# Side-chain swaps in a nanobody directed at Paenibacillus FliS

A glutamate projecting from a helix marked the middle of the binding site on FliS, a flagellar secretion chaperone from Paenibacillus. In the starting nanobody, a CDR2 threonine and a CDR3 tyrosine hydrogen-bonded to it, while framework residues covered a nearby patch of target leucines. All structures and outcomes described here were computed, and none was tested experimentally.

Target sequence: MAPTPNYQQQYLKAKVETASPGDLTLLLYEELHRKLNMARVLYEKGQFPEMMDRLHGARSILYEFIATLNFEYEISHQLRQLYDYYIRRIGDFAVNKDISILDEVIEFAREYTDTWRQALAQVKSAKGKS

Starting nanobody: QVQLVESGGGMVQPGGSLRLSCAASGFGHGNRPMSWVRRAPGKGPEWVSTIIKKLGNTSYAESVEGRFTISRDNAKNTLYLQMNSLKPEDTALYYCAKIEKIGHKHSKYYWGQGTQVTVSS

The predicted pose of the binder on its target:
Amino acid sequence: MAPTPNYQQQYLKAKVETASPGDLTLLLYEELHRKLNMARVLYEKGQFPEMMDRLHGARSILYEFIATLNFEYEISHQLRQLYDYYIRRIGDFAVNKDISILDEVIEFAREYTDTWRQALAQVKSAKGKS
Amino acid sequence: QVQLVESGGGMVQPGGSLRLSCAASGFGHGNRPMSWVRRAPGKGPEWVSTIIKKLGNTSYAESVEGRFTISRDNAKNTLYLQMNSLKPEDTALYYCAKIEKIGHKHSKYYWGQGTQVTVSS
């Protein structure tokens, strides 16, 4: 069960506003989305060993997100639950090959990549006067 | 003080190989993720690879999958990137990055100065 989107947006905005110039978070969201799309392509081609490699990589990125959570914020516990949920969903797809599960995880990755980009653009626009 | 120092860059021809190293010092004992990130001339940063935990949970960008191998030697506090089948588009300044806690509840990525890899005929 996924947490509500409003809490997700609040965490992403706060993280963007406090991010250092070297923060990898957007790059990793982009790569998560790319890996899951590649997994879908490989699924359609029947190239399952290669697909599994991408699913493993996607889970590794979600573990990295968990490893970087700042638990000073209450919302980080809910995001931990969100990331744990999608790690499990990737595992479920790997076992049962129900493509609707993979499509769910792809949509999550797309949505959060877009949300992070928009939040970053708003922060940069507000600071662009300097 | 924490420090990351990359080395092993150089010039190679397409199809060649290089092994990058990143010596880490001053970090805590935790086995936190370490990453390689590259920046090609005139472009923004591109994530390359991450290793989590010393047992080798690894992930790679699609652009390098199957050609690059990340590893770490925790006894030497050193991160490695073996780069095979190099292409001109791999030309970039390669940075090592490591996440570490700041105080009790905060985390930050630390970066080295980078090592240049140039792939050209």
């Amino acid at each position: 069960m996924a947490p509500t989107p409003n809490y997700q947006q609040q965490y992403l905005k706060a993280k963007v506003e406090t991010a250092s110039p070297g923060d990898l978070t957007l790059l990793l969201y982009e790569e998560l989305h790319r890996k899951l799309n590649m997994a879908r392509v490989l699924y359609e081609k029947g190239q399952f060993p290669e697909m599994m490699d991408r699913l493993h990589g996607a889970r590794s990125i979600l573990y990295e997100f968990i490893a970087t959570l700042n638990f000073e914020y209450e919302i980080s516990h809910q995001l931990r639950q969100l990331y744990d949920y999608y790690i499990r969903r990737i595992g479920d797809f790997a076992v049962n090959k129900d493509i609707s599960i993979l499509d769910e995880v792809i949509e999550f990755a797309r949505e959060y990549t877009d949300t992070w980009r928009q939040a970053l653009a708003q922060v940069k626009s507000a600071k662009g006067k300097s | 003080q924490v420090q990351l120092v990359e080395s092993g860059g150089g010039m190679v021809q397409p199809g060649g190989s290089l092994r990058l190293s990143c010596a880490a010092s001053g970090f805590g004992h935790g086995n936190r993720p370490m990453s390689w990130v590259r920046r090609a001339p005139g472009k923004g940063p591109e994530w390359v690879s991450t290793i989590i935990k010393k047992l080798g949970n690894t992930s790679y960008a699609e652009s390098v999958e199957g050609r690059f191998t990340i590893s770490r030697d925790n006894a030497k506090n050193t991160l490695y990137l073996q780069m095979n089948s190099l292409k001109p588009e791999d030309t970039a300044l390669y940075y090592c990055a490591k996440i570490e806690k700041i105080g009790h509840k905060h985390s930050k990525y630390y970066w080295g100065q980078g090592t240049q890899v140039t792939v050209s005929s």

Residues are numbered sequentially along each chain, not by an antibody scheme. Each variant was compared with the parent sequence, meaning the best design up to that point, which changed only where stated.

## 1. T58G

The T58G variant ranked lower than the starting nanobody. Thr58 in CDR2 had only grazed target His56 and Ser60, and the glycine variant could not be placed on FliS with confidence. Such slight contacts did not explain the decline.

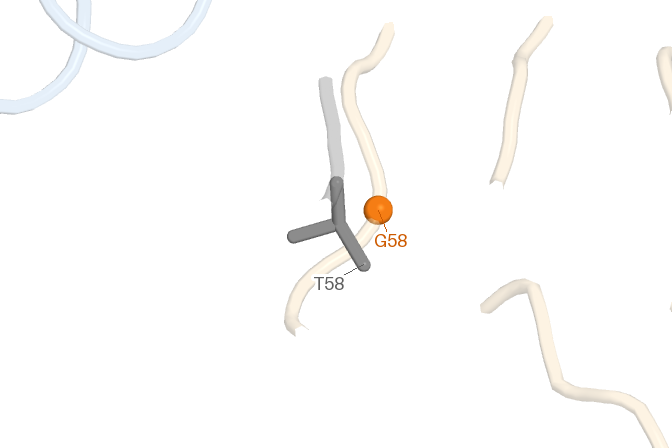
The T58G swap, with the old side chain in gray and the new residue in orange; target residues, blue in the close-ups, were too distant to draw here. In every panel, a dashed line is a polar contact in that particular model; the discussion ignores those that don't recur across predictions.

## 2. T50D

T50D was predicted to weaken binding. Thr50 in CDR2 had rested against target Glu64 and hydrogen-bonded to it, whereas the variant had no reliable binding geometry. An aspartate here would probably set one negative charge against another.

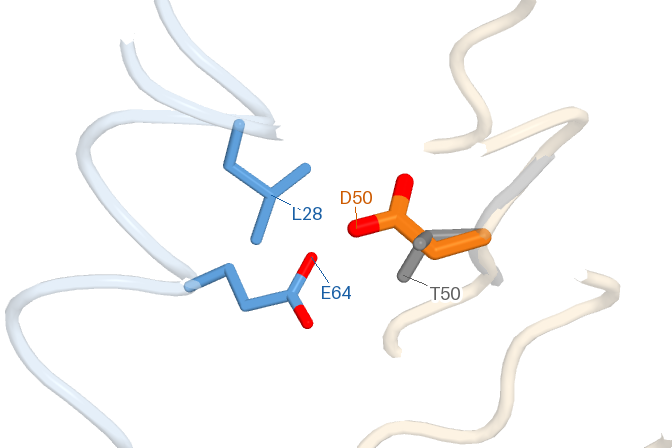
The T50D variant laid onto the parent's pose, beside target Leu28 and Glu64.

## 3. N57R+T58G+I99V

N57R+T58G+I99V ranked far higher and became the parent sequence. In CDR2, Asn57 had scarcely reached target His56. Arg57 lay against that histidine, hydrogen-bonded to it through the binder backbone and formed a salt bridge with target Asp53. The backbone of binder Gly58 also bonded to His56, while Val99 in CDR3 kept the contact with target Thr68 that isoleucine had made.

Elsewhere, binder Leu55 settled against target His56, Ser60 and Tyr63, and binder Trp47 lost contact with target Leu27. A long cationic side chain plausibly suited this acidic edge of the site, but no single swap could be credited. T58G, unfavorable alone, was carried forward with the other two.

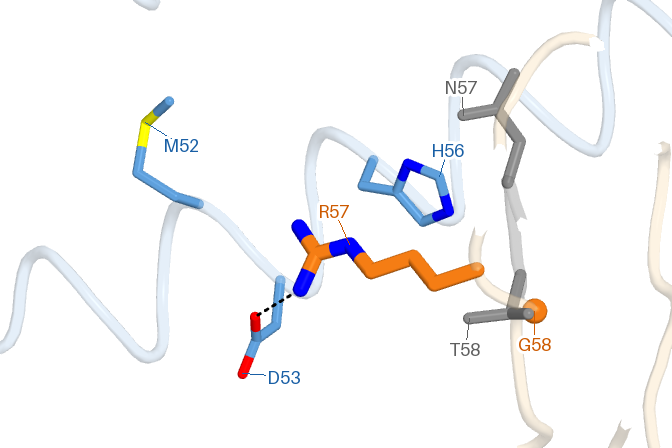
N57R and T58G near target Met52, Asp53 and His56, with the old binder laid onto the new pose.

## 4. R32L

R32L gave a better predicted binder and was kept. Arginine and leucine at this CDR1 position both merely brushed target Ala67, and binder Leu55 lost its contact with target His56. The contacts offered no clear reason for the gain.

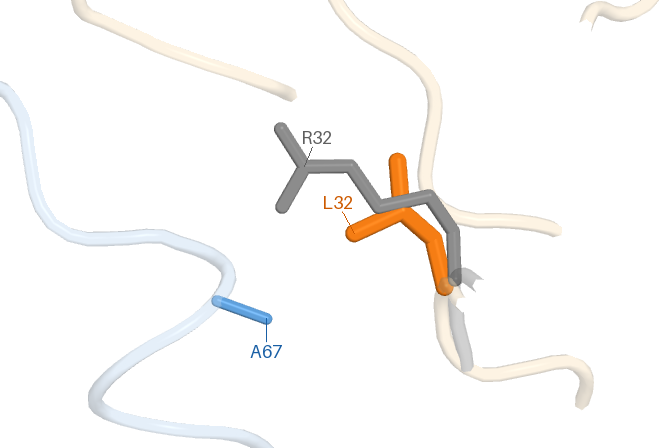
The R32L swap beside target Ala67.

## 5. T50S

The T50S swap was predicted to be damaging. Binder Ser50 kept the hydrogen bond to target Glu64 but lost threonine's packing against it, and binder Tyr109 stopped packing there too. A hydrogen bond from binder Ser59 to target Ser60 disappeared, although binder Arg57 gained one to target His56. The missing methyl group suggested that position 50 needed to fill space as well as donate a hydrogen bond.

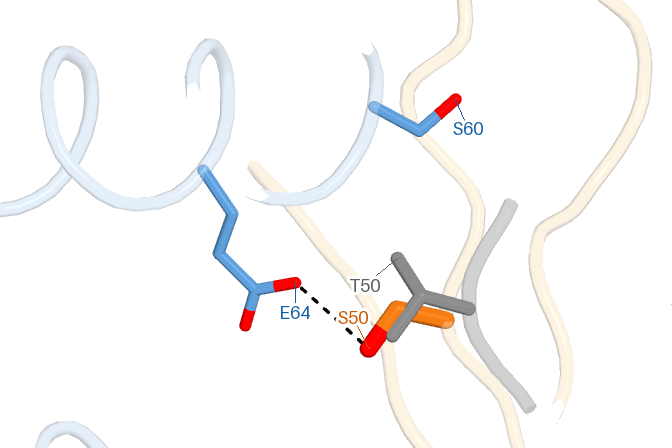
The T50S swap with target Ser60 and Glu64.

## 6. L55G+R57N+K105D

L55G+R57N+K105D was a far poorer predicted binder. In CDR2, Gly55 and Asn57 made no lasting contact, giving up leucine's packing on target Ser60 and Tyr63 and arginine's hold on target Asp53 and His56. In CDR3, Lys105 had lain against target Phe71 and paired with it backbone to backbone, whereas Asp105 sat near the like charge of target Glu72.

New contacts from binder Trp47 to target Leu27 and from binder Ser107 to the backbone of target Thr68 did not compensate. Any of the swaps could have contributed to the loss.

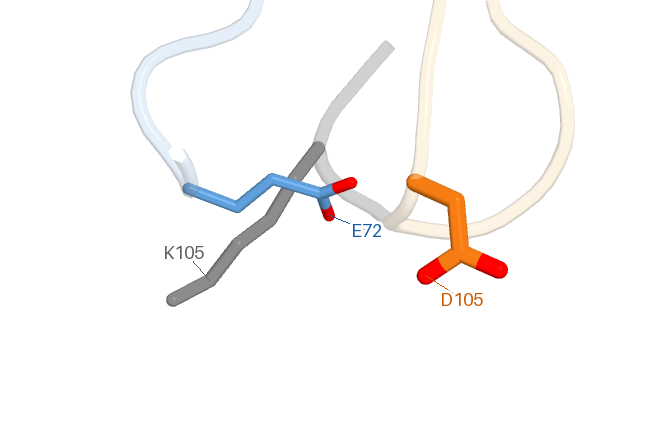
The K105D swap near target Glu72, with the old binder laid onto the new pose.

## 7. Y109V

Y109V was predicted to weaken binding greatly. Tyr109 in CDR3 had packed among target Leu24, Glu64 and Thr68 while hydrogen-bonding to the glutamate, and with valine the nanobody's placement became uncertain. A short side chain lacking a hydroxyl presumably could neither span that surface nor satisfy the carboxylate.

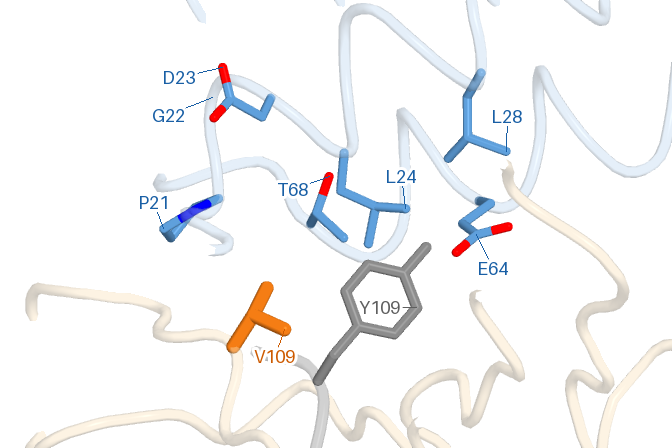
The Y109V swap among target residues including Leu24, Glu64 and Thr68.

## 8. T50H

T50H was predicted to strengthen binding and joined the parent sequence. Where threonine had engaged only target Glu64, binder His50 hydrogen-bonded to both Ser60 and Glu64 on the target and packed against them and Ile61. The larger ring, with its two nitrogens, probably fitted this polar stretch of helix more fully. The gain came despite lost hydrogen bonds from binder Ser59 to target Ser60 and from the backbone of binder Glu62 to target Glu31.

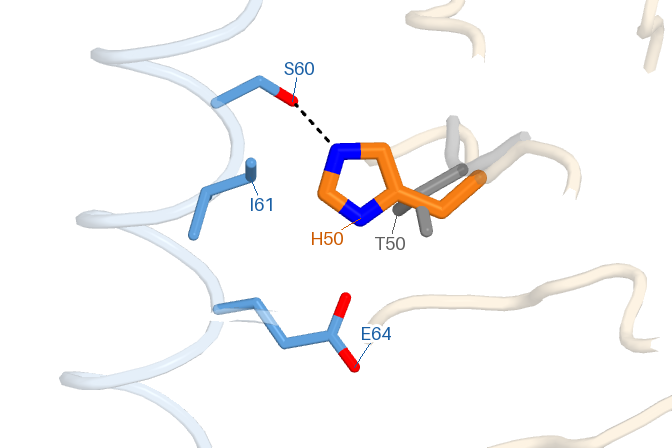
The T50H swap with target Ser60, Ile61 and Glu64.

## 9. K105L

With K105L, the design ranked lower. Leu105 in CDR3 still touched target Phe71 but lost lysine's backbone hydrogen bond to it and the packing against target Glu72. Binder His106 gained a hydrogen bond to target Asn70. Leucine may have shifted the loop enough to break the backbone pairing.

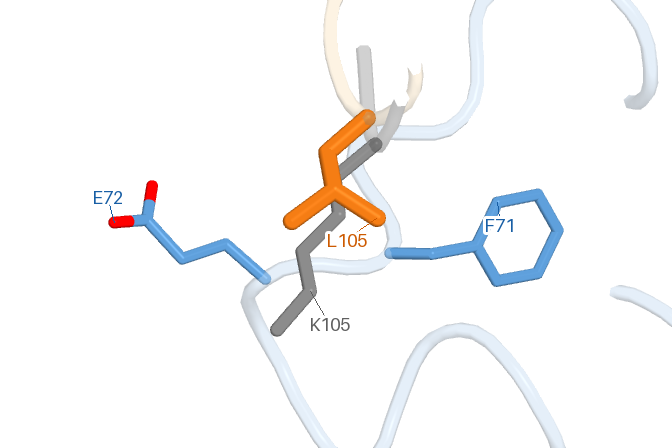
The K105L swap beside target Phe71 and Glu72.

## 10. Y109I

Y109I ranked far lower. Binder Tyr109 had contacted target Asp23, Leu24, Glu64 and Thr68, but isoleucine only skimmed Leu24 and Thr68 and offered no hydrogen bond to Glu64. Binder Leu55 regained contact with target His56. As with valine, hydrophobicity alone seemed a poor substitute for tyrosine's reach and polar tip.

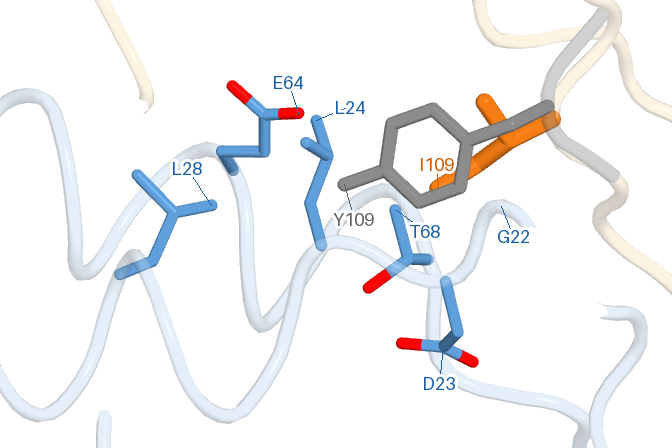
The Y109I swap among target residues including Asp23, Leu24, Glu64 and Thr68.

## 11. G58R+V99W+Y109A

G58R+V99W+Y109A yielded a poorer predicted binder. In CDR3, Ala109 made only glancing contact with target Ser20 and Leu24. Trp99, however, kept valine's contact with target Thr68, reached Leu24 and hydrogen-bonded to Glu64, so its indole may have partly replaced the missing tyrosine.

In CDR2, Arg58 hardly touched the target, and Leu55 left target Ser60. Binder Arg57 lost its salt bridge to target Asp53 and lay near the like charge of target Arg59. The effects of the individual swaps could not be separated.

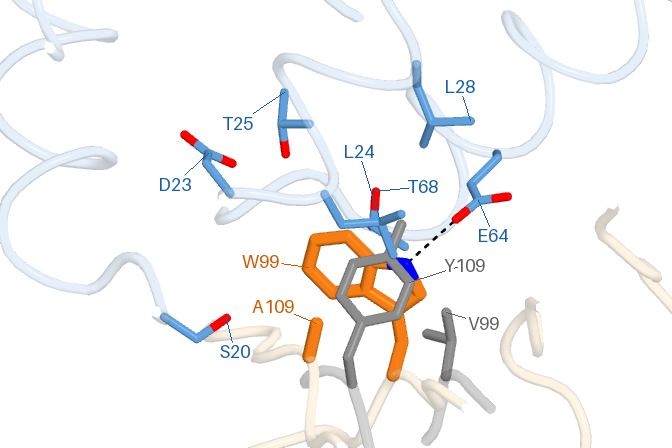
Y109A and V99W with target residues including Ser20, Leu24, Glu64 and Thr68.

## 12. L32V+P33R+S107Y

L32V+P33R+S107Y was predicted to be severely damaging. In CDR1, Leu32 had been marginal to the interface, but Pro33 had rested on target Glu64 and Ala67. Ser107 in CDR3 had hydrogen-bonded to the backbone of that alanine. Bulky replacements at 33 and 107 may have crowded the helix, although without a dependable pose the cause remained open.

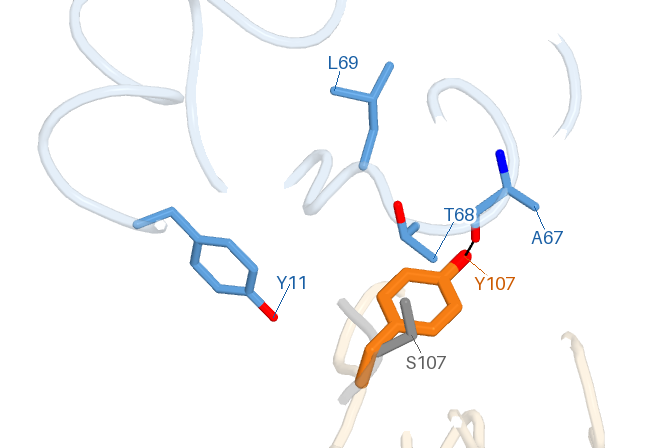
The S107Y swap with target Tyr11, Ala67, Thr68 and Leu69.

## 13. L32P+R57G+Y109R

The L32P+R57G+Y109R variant ranked lower. Binder Pro32 and Gly57 had no persistent contacts, so the links from position 57 to target Asp53 and His56 were gone. Binder Arg109 lay against target Leu24 and formed a salt bridge with Glu64, but lacked tyrosine's contacts with Asp23 and Thr68.

Binder Ser107 and Trp111 lost hydrogen bonds to the target backbone, while polar contacts formed elsewhere with target Glu31, Lys35 and Asn70. Arginine perhaps preserved part of tyrosine's role, though it was not tested alone.

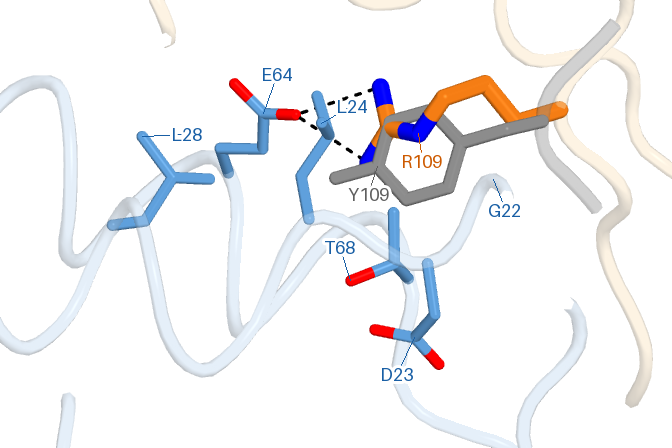
The Y109R swap among target residues including Asp23, Leu24, Glu64 and Thr68.

## 14. L55Y+S59N+H106Y

L55Y+S59N+H106Y ranked about level with the parent sequence and was not kept. In CDR2, Tyr55 lost leucine's contacts with target Ser60 and Tyr63, and Arg57 lost its backbone bond to target His56. Binder Asn59 engaged more closely than serine had, hydrogen-bonding to target Lys35 and the backbone of target Gly57. In CDR3, Tyr106 lay against target Asn70 and Glu72 without histidine's hydrogen bond to the latter. Gains and losses may have cancelled.

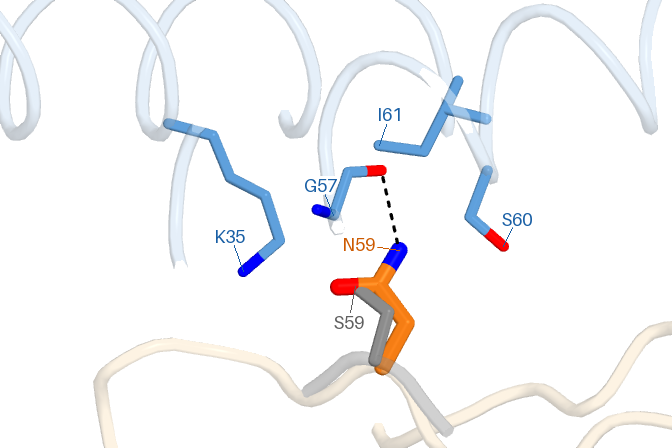
The S59N swap with target Lys35, Gly57, Ser60 and Ile61.

## 15. P33V+L55E+K105D

P33V+L55E+K105D was predicted to be tolerated, with a similar rank, and the parent sequence stayed. Binder Val33 kept contact with target Glu64 but not Ala67, and binder Glu55 with target Tyr63 but not Ser60. Binder Asp105 no longer packed on target Glu72, yet it retained the backbone pairing with Phe71 that variants 6 and 9 had lost. That pairing may therefore have mattered more than the charge at position 105.

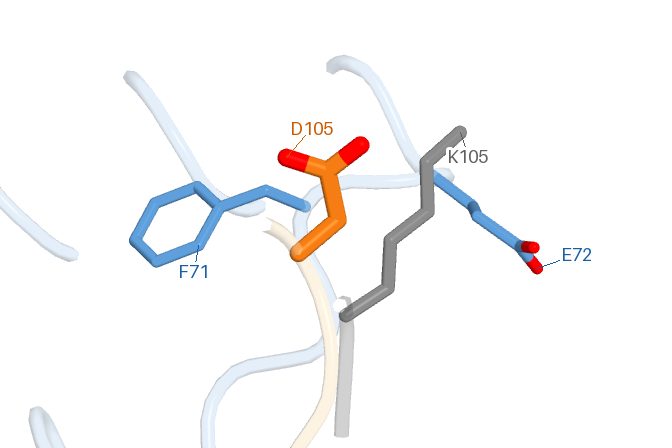
The K105D swap beside target Phe71 and Glu72.

## The final design and what the predictions favored

The best design was variant 8, which carried R32L+T50H+N57R+T58G+I99V. It ranked far higher than the start, and its interface was predicted with confidence.

Final sequence: QVQLVESGGGMVQPGGSLRLSCAASGFGHGNLPMSWVRRAPGKGPEWVSHIIKKLGRGSYAESVEGRFTISRDNAKNTLYLQMNSLKPEDTALYYCAKVEKIGHKHSKYYWGQGTQVTVSS

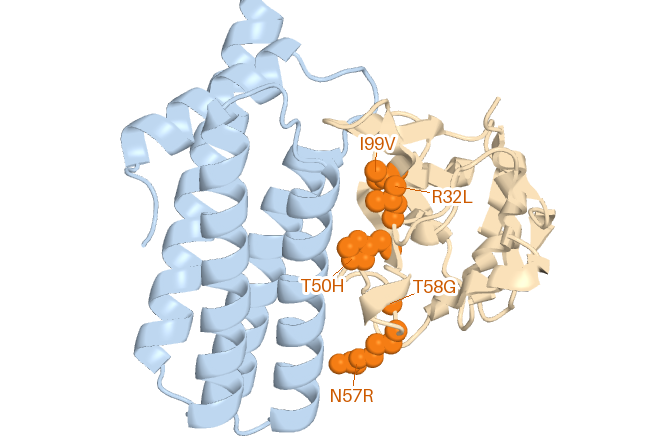
The final complex, with FliS in pale blue, the nanobody in pale orange and the side chains that differ from the start as orange spheres.

The predictions favored surrounding target Glu64 with side chains that both packed and donated hydrogen bonds: histidine at binder position 50 and tyrosine at 109. At one edge, they favored binder Arg57 reaching target Asp53 and His56, alongside Gly58 and Val99, although its effect was never isolated. At the other, they favored a residue at binder position 105, such as lysine, that preserved backbone pairing with target Phe71. Leucine outranked arginine at binder position 32 for unclear reasons. The hydrophobic framework residues Val37, Pro45, Trp47 and Trp111 covered target Leu24, Leu27 and Leu28, but were never varied.

Binder positions 55, 59 and 106 accepted some change in combination. The predictions argued against an acidic or smaller residue at 50, an aliphatic one at 109 and leucine at 105, and less directly against shortening Arg57 or adding bulk at 33 and 107 together.